# Mutating a minibinder against 2-C-methyl-D-erythritol 2,4-cyclodiphosphate synthase

The target is 2-C-methyl-D-erythritol 2,4-cyclodiphosphate synthase from Gammaproteobacteria.

Target sequence: MIRIGHGYDCHRLIDGDRLILGGVEIPFHKKFQAHSDGDVVLHAVIDALLGAAGLGDIGKYFPDNDPRYENASSMGLLSATYQMLKKKKLKVINLDITIIAETPKLAAHKLAMQVNIAHALQMDIQFVNVKAKTNEGMDAIGEGEGIAVHAVVLLCIPIATEFS

Starting binder: QRRSAQALLEVVLEALREGGDDEAAESLAANFRSRGLVDLDPSFRESLIRIIELEIRDEALRERLIRRLRAVPEADLPPSARRQARQ

A model of the two together, with the target as the first chain:
């Protein structure tokens, strides 16, 4: 059985000294306005995975004010989501990610993002794809006020015969 | 374990620099330092081989680098990669 999921997230940029995107630390003169690391890539991926699993959205499981996750990184939240999928015997087939940002340029960081995500989801890296584009100067994202991400995922339930 | 992961990482970083992608090499190196990916199982070597296959277009260079990645001794790999000796 095949399942599709879509996830979306965006975060505002404020003055700072780095971004964390797809688990990659990128030196920059801004940071996300967030209580966590604000990793909008991983948040969109988590949202897509939960959607494909029929489990709702990221806010249901990882509310901003939940003390269980106060010091958790977004990579930690992704790993926790993967454990939920494993318990349901769901396998990740592939993942396609679109990052919408005017700055910084992300081309040099895509491979490291793919490595981090593939590792966390126990996937071959060739099935994790990262795309980056601007919003062409349009709207708040195009004015450089934030970064937005879409993620699309396919899951399956592998057929297995188990006899003791 | 850090030593075996560092050896594999150096092969990939060399490949990226030889391909003229110094910024990607620096990002990947910083990412490995930050993430501490030393506890990767057999997929760690395979992940690095996939990186070479995706990023290096020169076939002779790609083949040479993949041979170097496969030549890293299993005793130097993370513990999960040494789960079973294969003869």
């Amino acid at each position: 059985m095949i399942r599709i999921g879509h996830g979306y997230d965006c975060h505002r940029l404020i003055d700072g000294d780095r971004l964390i995107l797809g688990g990659v630390e990128i030196p920059f003169h801004k940071k996300f306005q967030a209580h966590s690391d604000g990793d909008v890539v991983l948040h969109a991926v988590i949202d897509a995975l939960l959607g494909a699993a029929g489990l709702g959205d990221i806010g249901k499981y990882f509310p901003d004010n939940d003390p269980r996750y106060e010091n958790a990184s977004s990579m930690g939240l992704l790993s926790a989501t993967y454990q939920m999928l494993k318990k349901k015997k769901l396998k990740v087939i592939n993942l396609d990610i679109t990052i919408i940002a005017e700055t910084p340029k992300l081309a040099a960081h895509k491979l490291a993002m793919q490595v981090n995500i593939a590792h966390a989801l126990q996937m071959d890296i060739q099935f994790v794809n990262v795309k980056a584009k601007t919003n062409e100067g349009m709207d708040a994202i195009g004015e450089g006020e934030g970064i937005a991400v879409h993620a699309v995922v396919l899951l399956c339930i592998p057929i297995a015969t188990e006899f003791s | 374990q850090r030593r075996s992961a560092q050896a594999l990482l150096e092969v990939v970083l060399e490949a990226l620099r030889e391909g003229g992608d110094d910024e990607a090499a620096e990002s990947l190196a910083a990412n490995f330092r930050s993430r501490g990916l030393v506890d990767l199982d057999p997929s760690f070597r395979e992940s690095l081989i996939r990186i070479i296959e995706l990023e290096i277009r020169d076939e002779a260079l790609r083949e040479r680098l993949i041979r170097r990645l496969r030549a890293v001794p299993e005793a130097d790999l993370p513990p999960s990669a040494r789960r079973q000796a294969r003869q």

All structures and outcomes described here are computed predictions, not experimental measurements.

## Helix 2 and its surroundings

The first variant changes binder serine 27 to tyrosine, in helix 2. The model cannot place the starting binder on the target with confidence, so the serine has no contacts to name. The variant is predicted to bind worse, and the starting sequence remains the working design. Its placement is also uncertain, so contacts cannot explain the result.

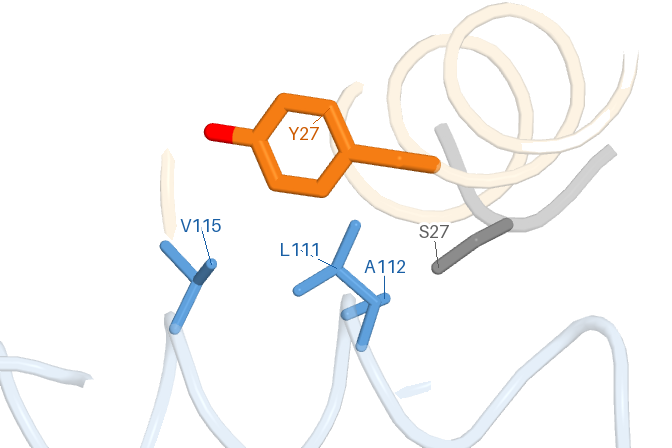
Serine 27 to tyrosine near target Leu111, Ala112 and Val115, with the old binder overlaid on the new pose, the old side chain gray, the new one orange and target residues blue. Only one of the repeated predictions is pictured each time, with dashes for its possible hydrogen bonds; a bond that most other predictions lack is treated as absent in the text.

Next is alanine 24 to threonine, a turn earlier in the helix, again with no defined contacts beforehand. Predicted affinity increases, and this becomes the working design. The binder now settles into a definite position, with Thr24 against target Leu111. Threonine's branched side chain probably reaches a nonpolar surface that alanine is too short to cover.

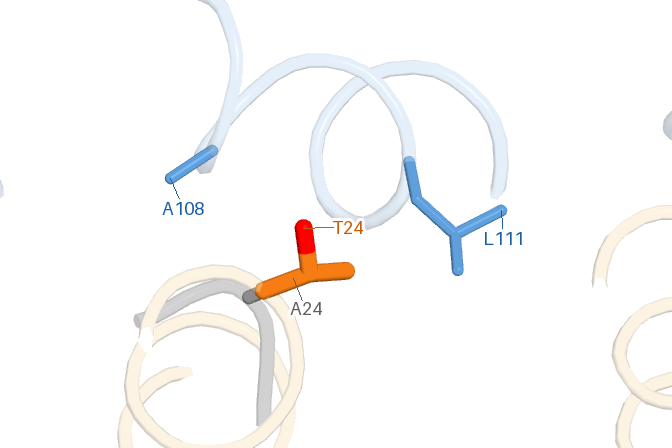
Alanine 24 to threonine, beside target Ala108 and Leu111.

Serine 34 to arginine in helix 2 comes with leucine 48 to methionine in helix 3. Neither original residue touches the target consistently. The pair comes out ahead in the prediction, and both are kept. Arg34 hydrogen-bonds to the backbone of target Gly23 and lies against Glu25, while Met48 only grazes target Leu111 and Ile125. Elsewhere, binder Asp39 gains a hydrogen bond to target His119 and binder Ser47 meets target Ile125, although binder Arg50 and Ile51 lose packing on target Asp124 and Leu111, respectively. A long, positive side chain beside a glutamate is the likelier source of the gain, but the mutations are not tested separately.

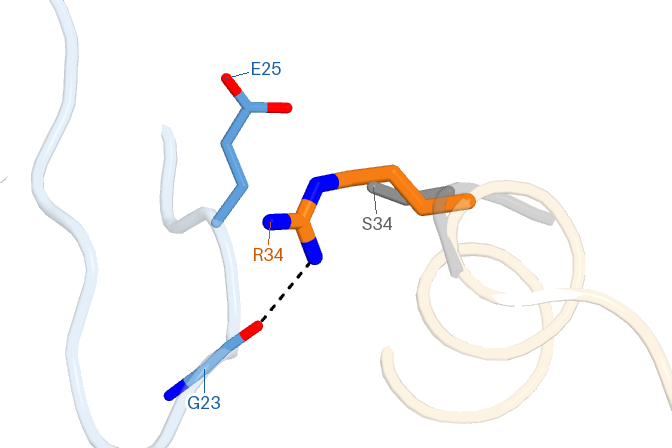
Serine 34 to arginine, with target Gly23 and Glu25.

## Around target Leu111, Asn116 and Asp124

Leucine 16 to isoleucine in helix 1 is paired with leucine 28 to aspartate in helix 2. Both leucines rest on target Leu111, and Leu28 also touches target Ala112. This variant is predicted to bind far worse and is dropped. It has no reliable placement, plausibly because burying aspartate's charge against nonpolar side chains is costly, though the isoleucine may contribute.

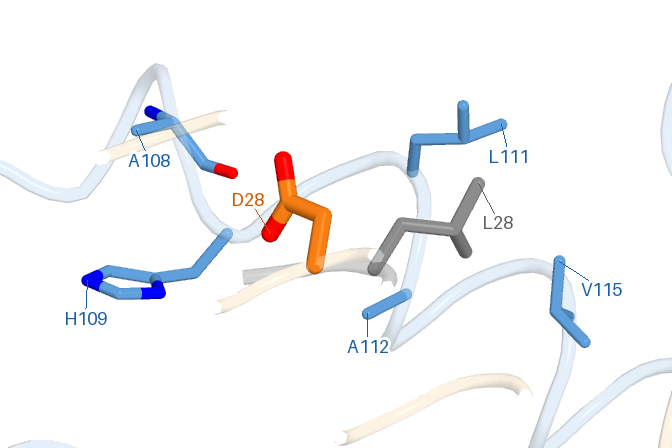
Leucine 28 to aspartate, overlaid on the earlier pose, with target Ala108, His109, Leu111, Ala112 and Val115.

In helix 3, methionine 48 to glutamate accompanies arginine 50 to tyrosine. Met48 brushes target Leu111 and Ile125, while Arg50 forms a salt bridge with target Asp124 and leans on Gln126. Predicted affinity decreases sharply, so the working design stands. The model no longer finds a convincing complex. Either removing the charge that pairs with Asp124 or adding an acid near the hydrophobic patch could be responsible.

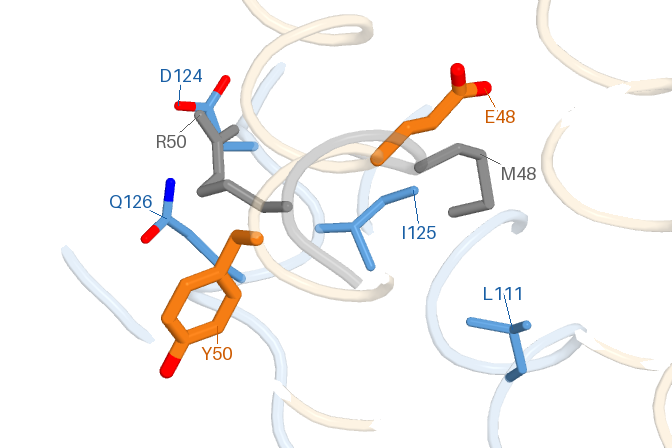
Arginine 50 to tyrosine and methionine 48 to glutamate, with target Leu111, Asp124, Ile125 and Gln126.

Another variant combines asparagine 31 to serine in helix 2 with alanine 85 to glutamine in helix 5. Asn31 sits on target Ala112 and hydrogen-bonds to Asn116, whereas Ala85 only skims target Lys86 and Gln122. By the model, the variant is much less likely to bind, and it is set aside. Its position on the target becomes uncertain. Serine may be too short to reach Asn116, although an effect of Gln85 cannot be excluded.

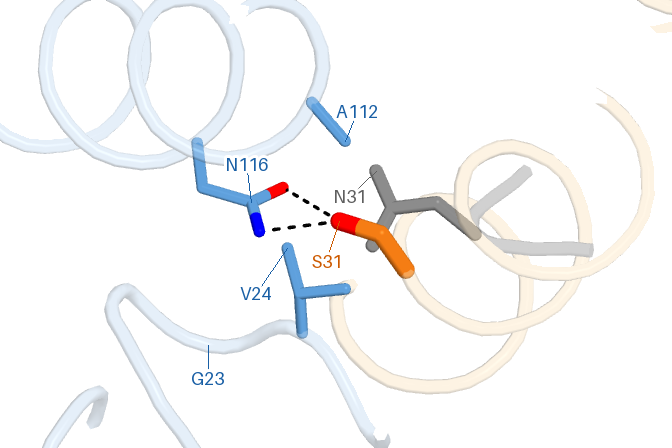
Asparagine 31 to serine, with target Gly23, Val24, Ala112 and Asn116.

Leucine 16 to lysine is tried with arginine 82 to glutamine in helix 5. Leu16 contacts target Leu111, and Arg82 just reaches target Gln122. The pair falls far behind in the prediction and is not kept. Lys16 still lies against target Leu111, binder Ile51 joins it there, and Gln82 has no lasting contact. These contacts do not explain so large a drop, though a charge beside a hydrophobic patch may be unfavorable even when it fits.

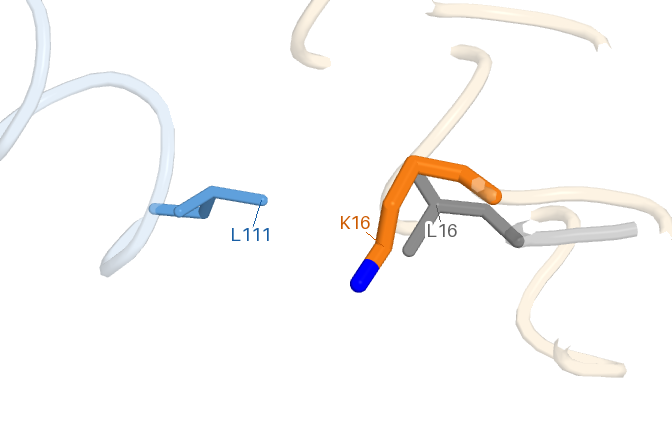
Leucine 16 to lysine, beside target Leu111.

## From target His109 across to Ile125

Serine 27 to asparagine comes with phenylalanine 44 to serine in helix 3. Ser27 touches and hydrogen-bonds to target His109, and Phe44 covers target Val115 and Ile125. The combination is predicted to be very harmful and is discarded. No dependable binding geometry remains. Losing the aromatic ring may strip away hydrophobic packing, or position 27 may prefer a small residue, which would also fit the tyrosine result.

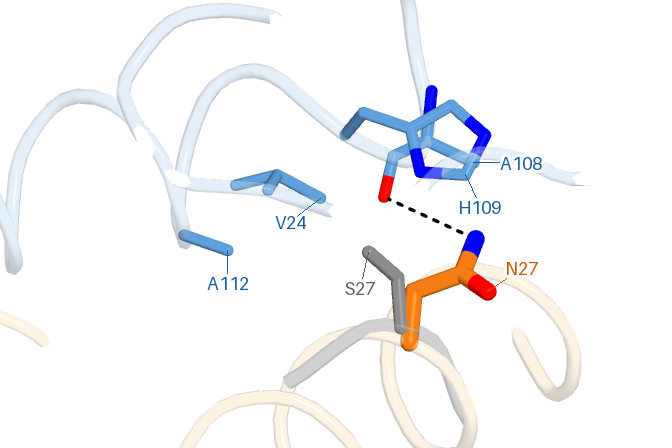
Serine 27 to asparagine, with target Val24, Ala108, His109 and Ala112.

Four mutations arrive together: leucine 28 to glutamate, serine 43 to tryptophan, phenylalanine 44 to serine and arginine 50 to leucine. Leu28 and Phe44 cover the target's hydrophobic patch, Arg50 pairs with target Asp124, and Ser43 in helix 3 lightly touches target Met123 and Asp124. The variant is predicted to bind far worse, and none of it is retained. The model cannot settle on a placement, perhaps because nonpolar packing and the salt bridge are disturbed at once.

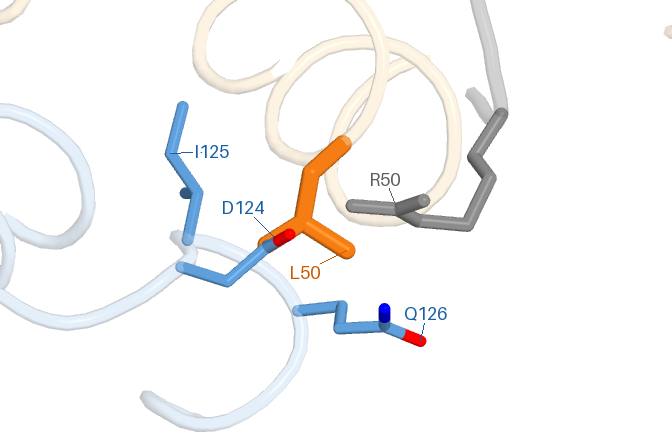
Arginine 50 to leucine, overlaid on the earlier pose, with target Asp124, Ile125 and Gln126.

A related set is leucine 28 to methionine, phenylalanine 44 to histidine, arginine 50 to methionine and alanine 85 to lysine. The first three residues make the contacts just described, and Ala85 is peripheral. Predicted affinity decreases steeply, leaving the working design unchanged. The complex is again ill-defined. The substitutions at 28 and 44 are gentler, but methionine at 50 cannot form a salt bridge, a possible common cause with the other Arg50 variants.

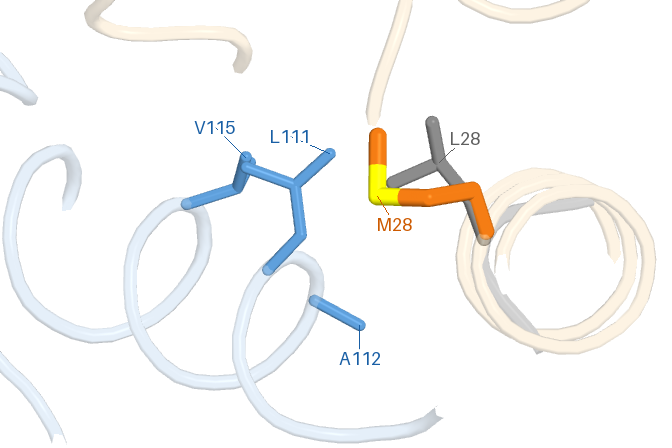
Leucine 28 to methionine, with target Leu111, Ala112 and Val115.

## Target His119 and the loop beyond it

Serine 47 to proline is a single mutation in helix 3. The serine hydrogen-bonds to target Asp124 and to the backbone of Ile125, against which it also rests. The variant is far less likely to bind, by the model, and is dropped. It cannot be positioned reliably. Proline lacks a backbone amide hydrogen and probably distorts the helix where it meets the target loop.

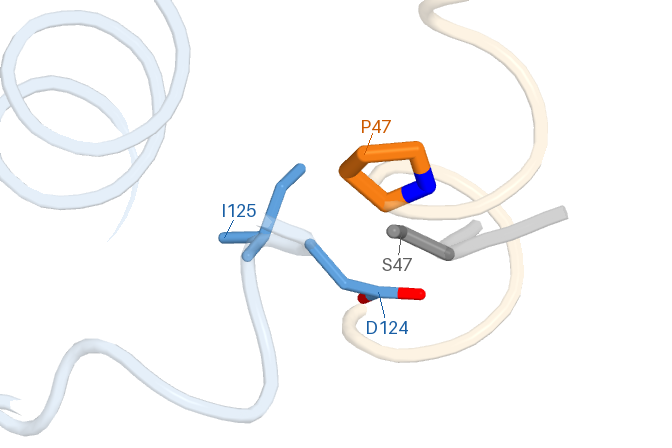
Serine 47 to proline, overlaid on the earlier pose, with target Asp124 and Ile125.

Aspartate 39 to glutamate, in a binder loop, is paired with arginine 82 to isoleucine. Asp39 touches and hydrogen-bonds to target His119, and Arg82 grazes target Gln122. The pair is predicted to be harmless but no real improvement, so it is not adopted. Glu39 only brushes target His119, and Ile82 does the same at target Asp124. The hydrogen bond to His119 therefore seems dispensable.

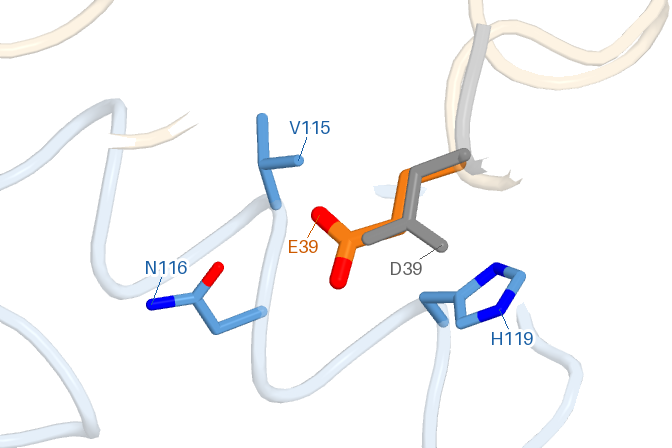
Aspartate 39 to glutamate, with target Val115, Asn116 and His119.

Serine 47 to leucine comes with glutamate 74 to threonine. Ser47 makes its hydrogen bonds to target Asp124 and Ile125, while Glu74, in a binder loop, has no regular partner on the target. This variant is predicted to bind better and becomes the working design. Leu47 packs against target Ile125, and Thr74 stays out of the interface. Binder Arg50 gains packing on target Asp124 and Ile125, and binder Ile51 on target Leu111. Meanwhile, binder Asp39 lets go of target His119, and binder Phe44 of target Val115. Hydrophobic contact along helix 3 probably outweighs the lost hydrogen bonds, though Thr74 could help indirectly.

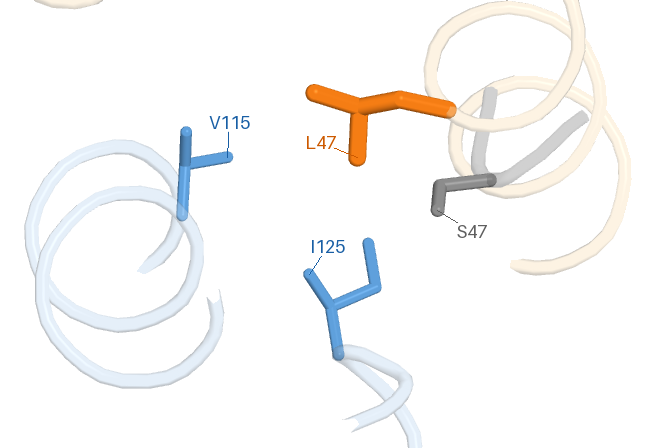
Serine 47 to leucine, with the old binder overlaid on the new pose, beside target Val115 and Ile125.

## The contact faces of helices 2 and 3

Asparagine 31 to glycine changes the residue that rests on target Ala112 and hydrogen-bonds to Asn116. The variant comes out far behind in the prediction, so asparagine stays. No clear binding arrangement survives. This lone mutation shows that the model is sensitive to position 31. Glycine may loosen the helix, but loss of the side-chain amide would account for the serine variant too.

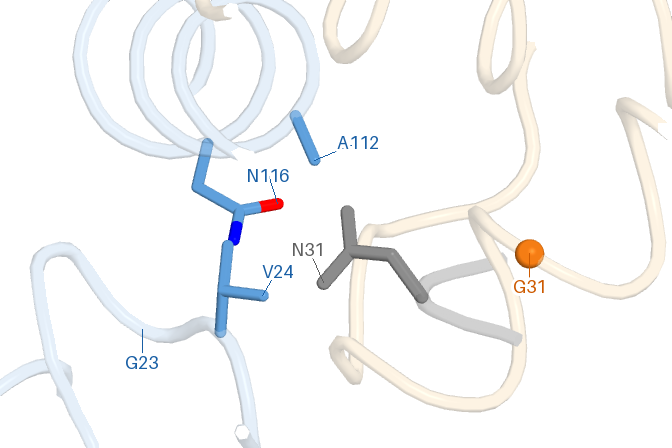
Asparagine 31 to glycine, overlaid on the earlier pose, with target Gly23, Val24, Ala112 and Asn116.

The next variant combines leucine 28 to alanine, arginine 34 to methionine, arginine 50 to alanine and leucine 54 to glutamine. The arginines form salt bridges with target Glu25 and Asp124, respectively. Leu28 contacts target Leu111 and Ala112, and Leu54 in helix 3 lies on target Ile125 and Gln126. The set is predicted to be strongly harmful and is rejected. The binder loses its defined position, plausibly from giving up salt bridges and nonpolar bulk together, though no single mutation can be blamed.

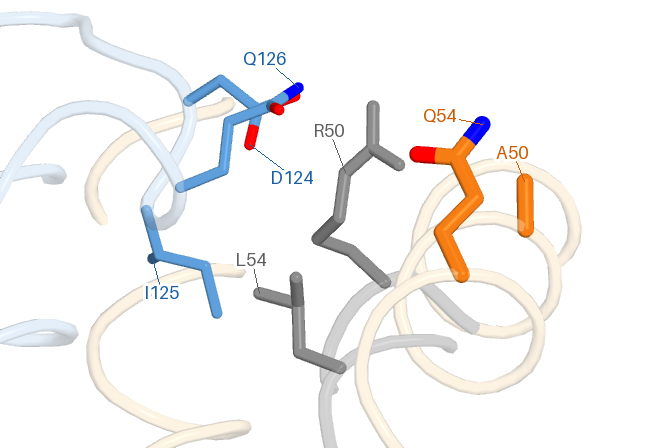
Arginine 50 to alanine and leucine 54 to glutamine, overlaid on the earlier pose, with target Asp124, Ile125 and Gln126.

Another set is leucine 37 to phenylalanine, isoleucine 51 to valine, glutamate 55 to glutamine and leucine 65 to serine. Ile51 and Glu55, in helix 3, both touch target Leu111. Binder Leu37, in a loop, and Leu65, in helix 4, make no persistent target contact. Predicted affinity increases, and all four mutations are kept. Val51 spans target Leu111 and Ile125, Gln55 remains on Leu111, and binder Phe37 and Ser65 stay outside the interface. Binder Leu28 shifts from target Leu111 to Val115, and binder Leu16 and Leu47 pick up target Leu111 and His119, respectively, while Arg50 leaves target Ile125. A smaller side chain at 51 and a neutral one at 55 may seat the helices better on the nonpolar patch, but their contributions are not isolated.

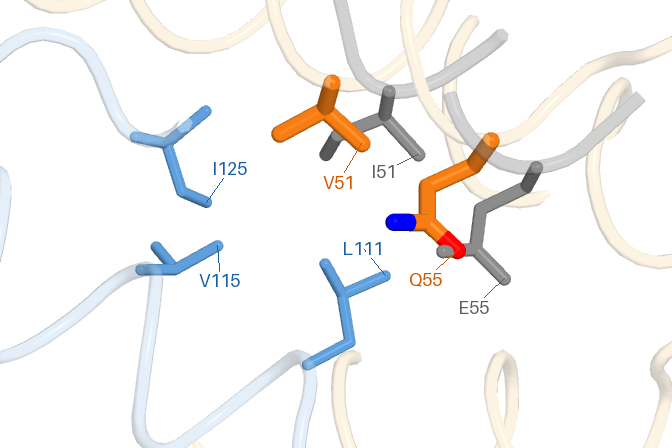
Isoleucine 51 to valine and glutamate 55 to glutamine, with target Leu111, Val115 and Ile125.

## The whole interface

This working design is the best of the run. It has a confidently modelled interface and is predicted to bind far better than the start. It carries Thr24, Arg34, Phe37, Leu47, Met48, Val51, Gln55, Ser65 and Thr74.

Final binder: QRRSAQALLEVVLEALREGGDDETAESLAANFRRRGFVDLDPSFRELMIRVIELQIRDEALRERSIRRLRAVPTADLPPSARRQARQ

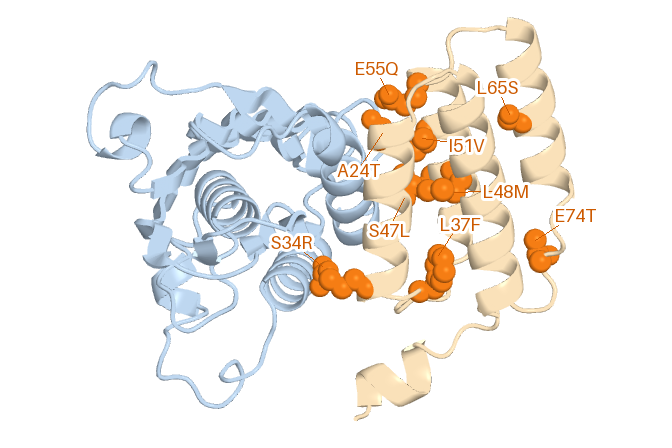
The final complex, with the target pale blue, the binder pale orange and side chains that differ from the start as orange spheres.

The predictions favor a binder that covers target Leu111, Ala112, Val115 and Ile125 with uncharged, mostly hydrophobic side chains. Here that means leucines at binder positions 16, 28 and 47, phenylalanine at 32, valine at 51, glutamine at 55 and threonine at 24. Only the threonine's predicted benefit is shown by a single mutation.

Around that patch, they favor matched polar partners: arginine at 34 for target Gly23 and Glu25, arginine at 50 for target Asp124 and Gln126, asparagine at 31 for target Asn116, and a small serine at 27 for target His109. In the final model, binder Arg35 and Asp41 also hydrogen-bond to target Asn116 and Gln122, respectively, though neither they nor Phe32 are ever varied, and binder Leu54 rests on target Gln126.

The predictions argue against proline at 47, glycine at 31 and tyrosine at 27. With less certainty, because the evidence comes from combined mutations, they also disfavor charges at 16, 28 or 48 and the replacement of binder Phe44 or Arg50.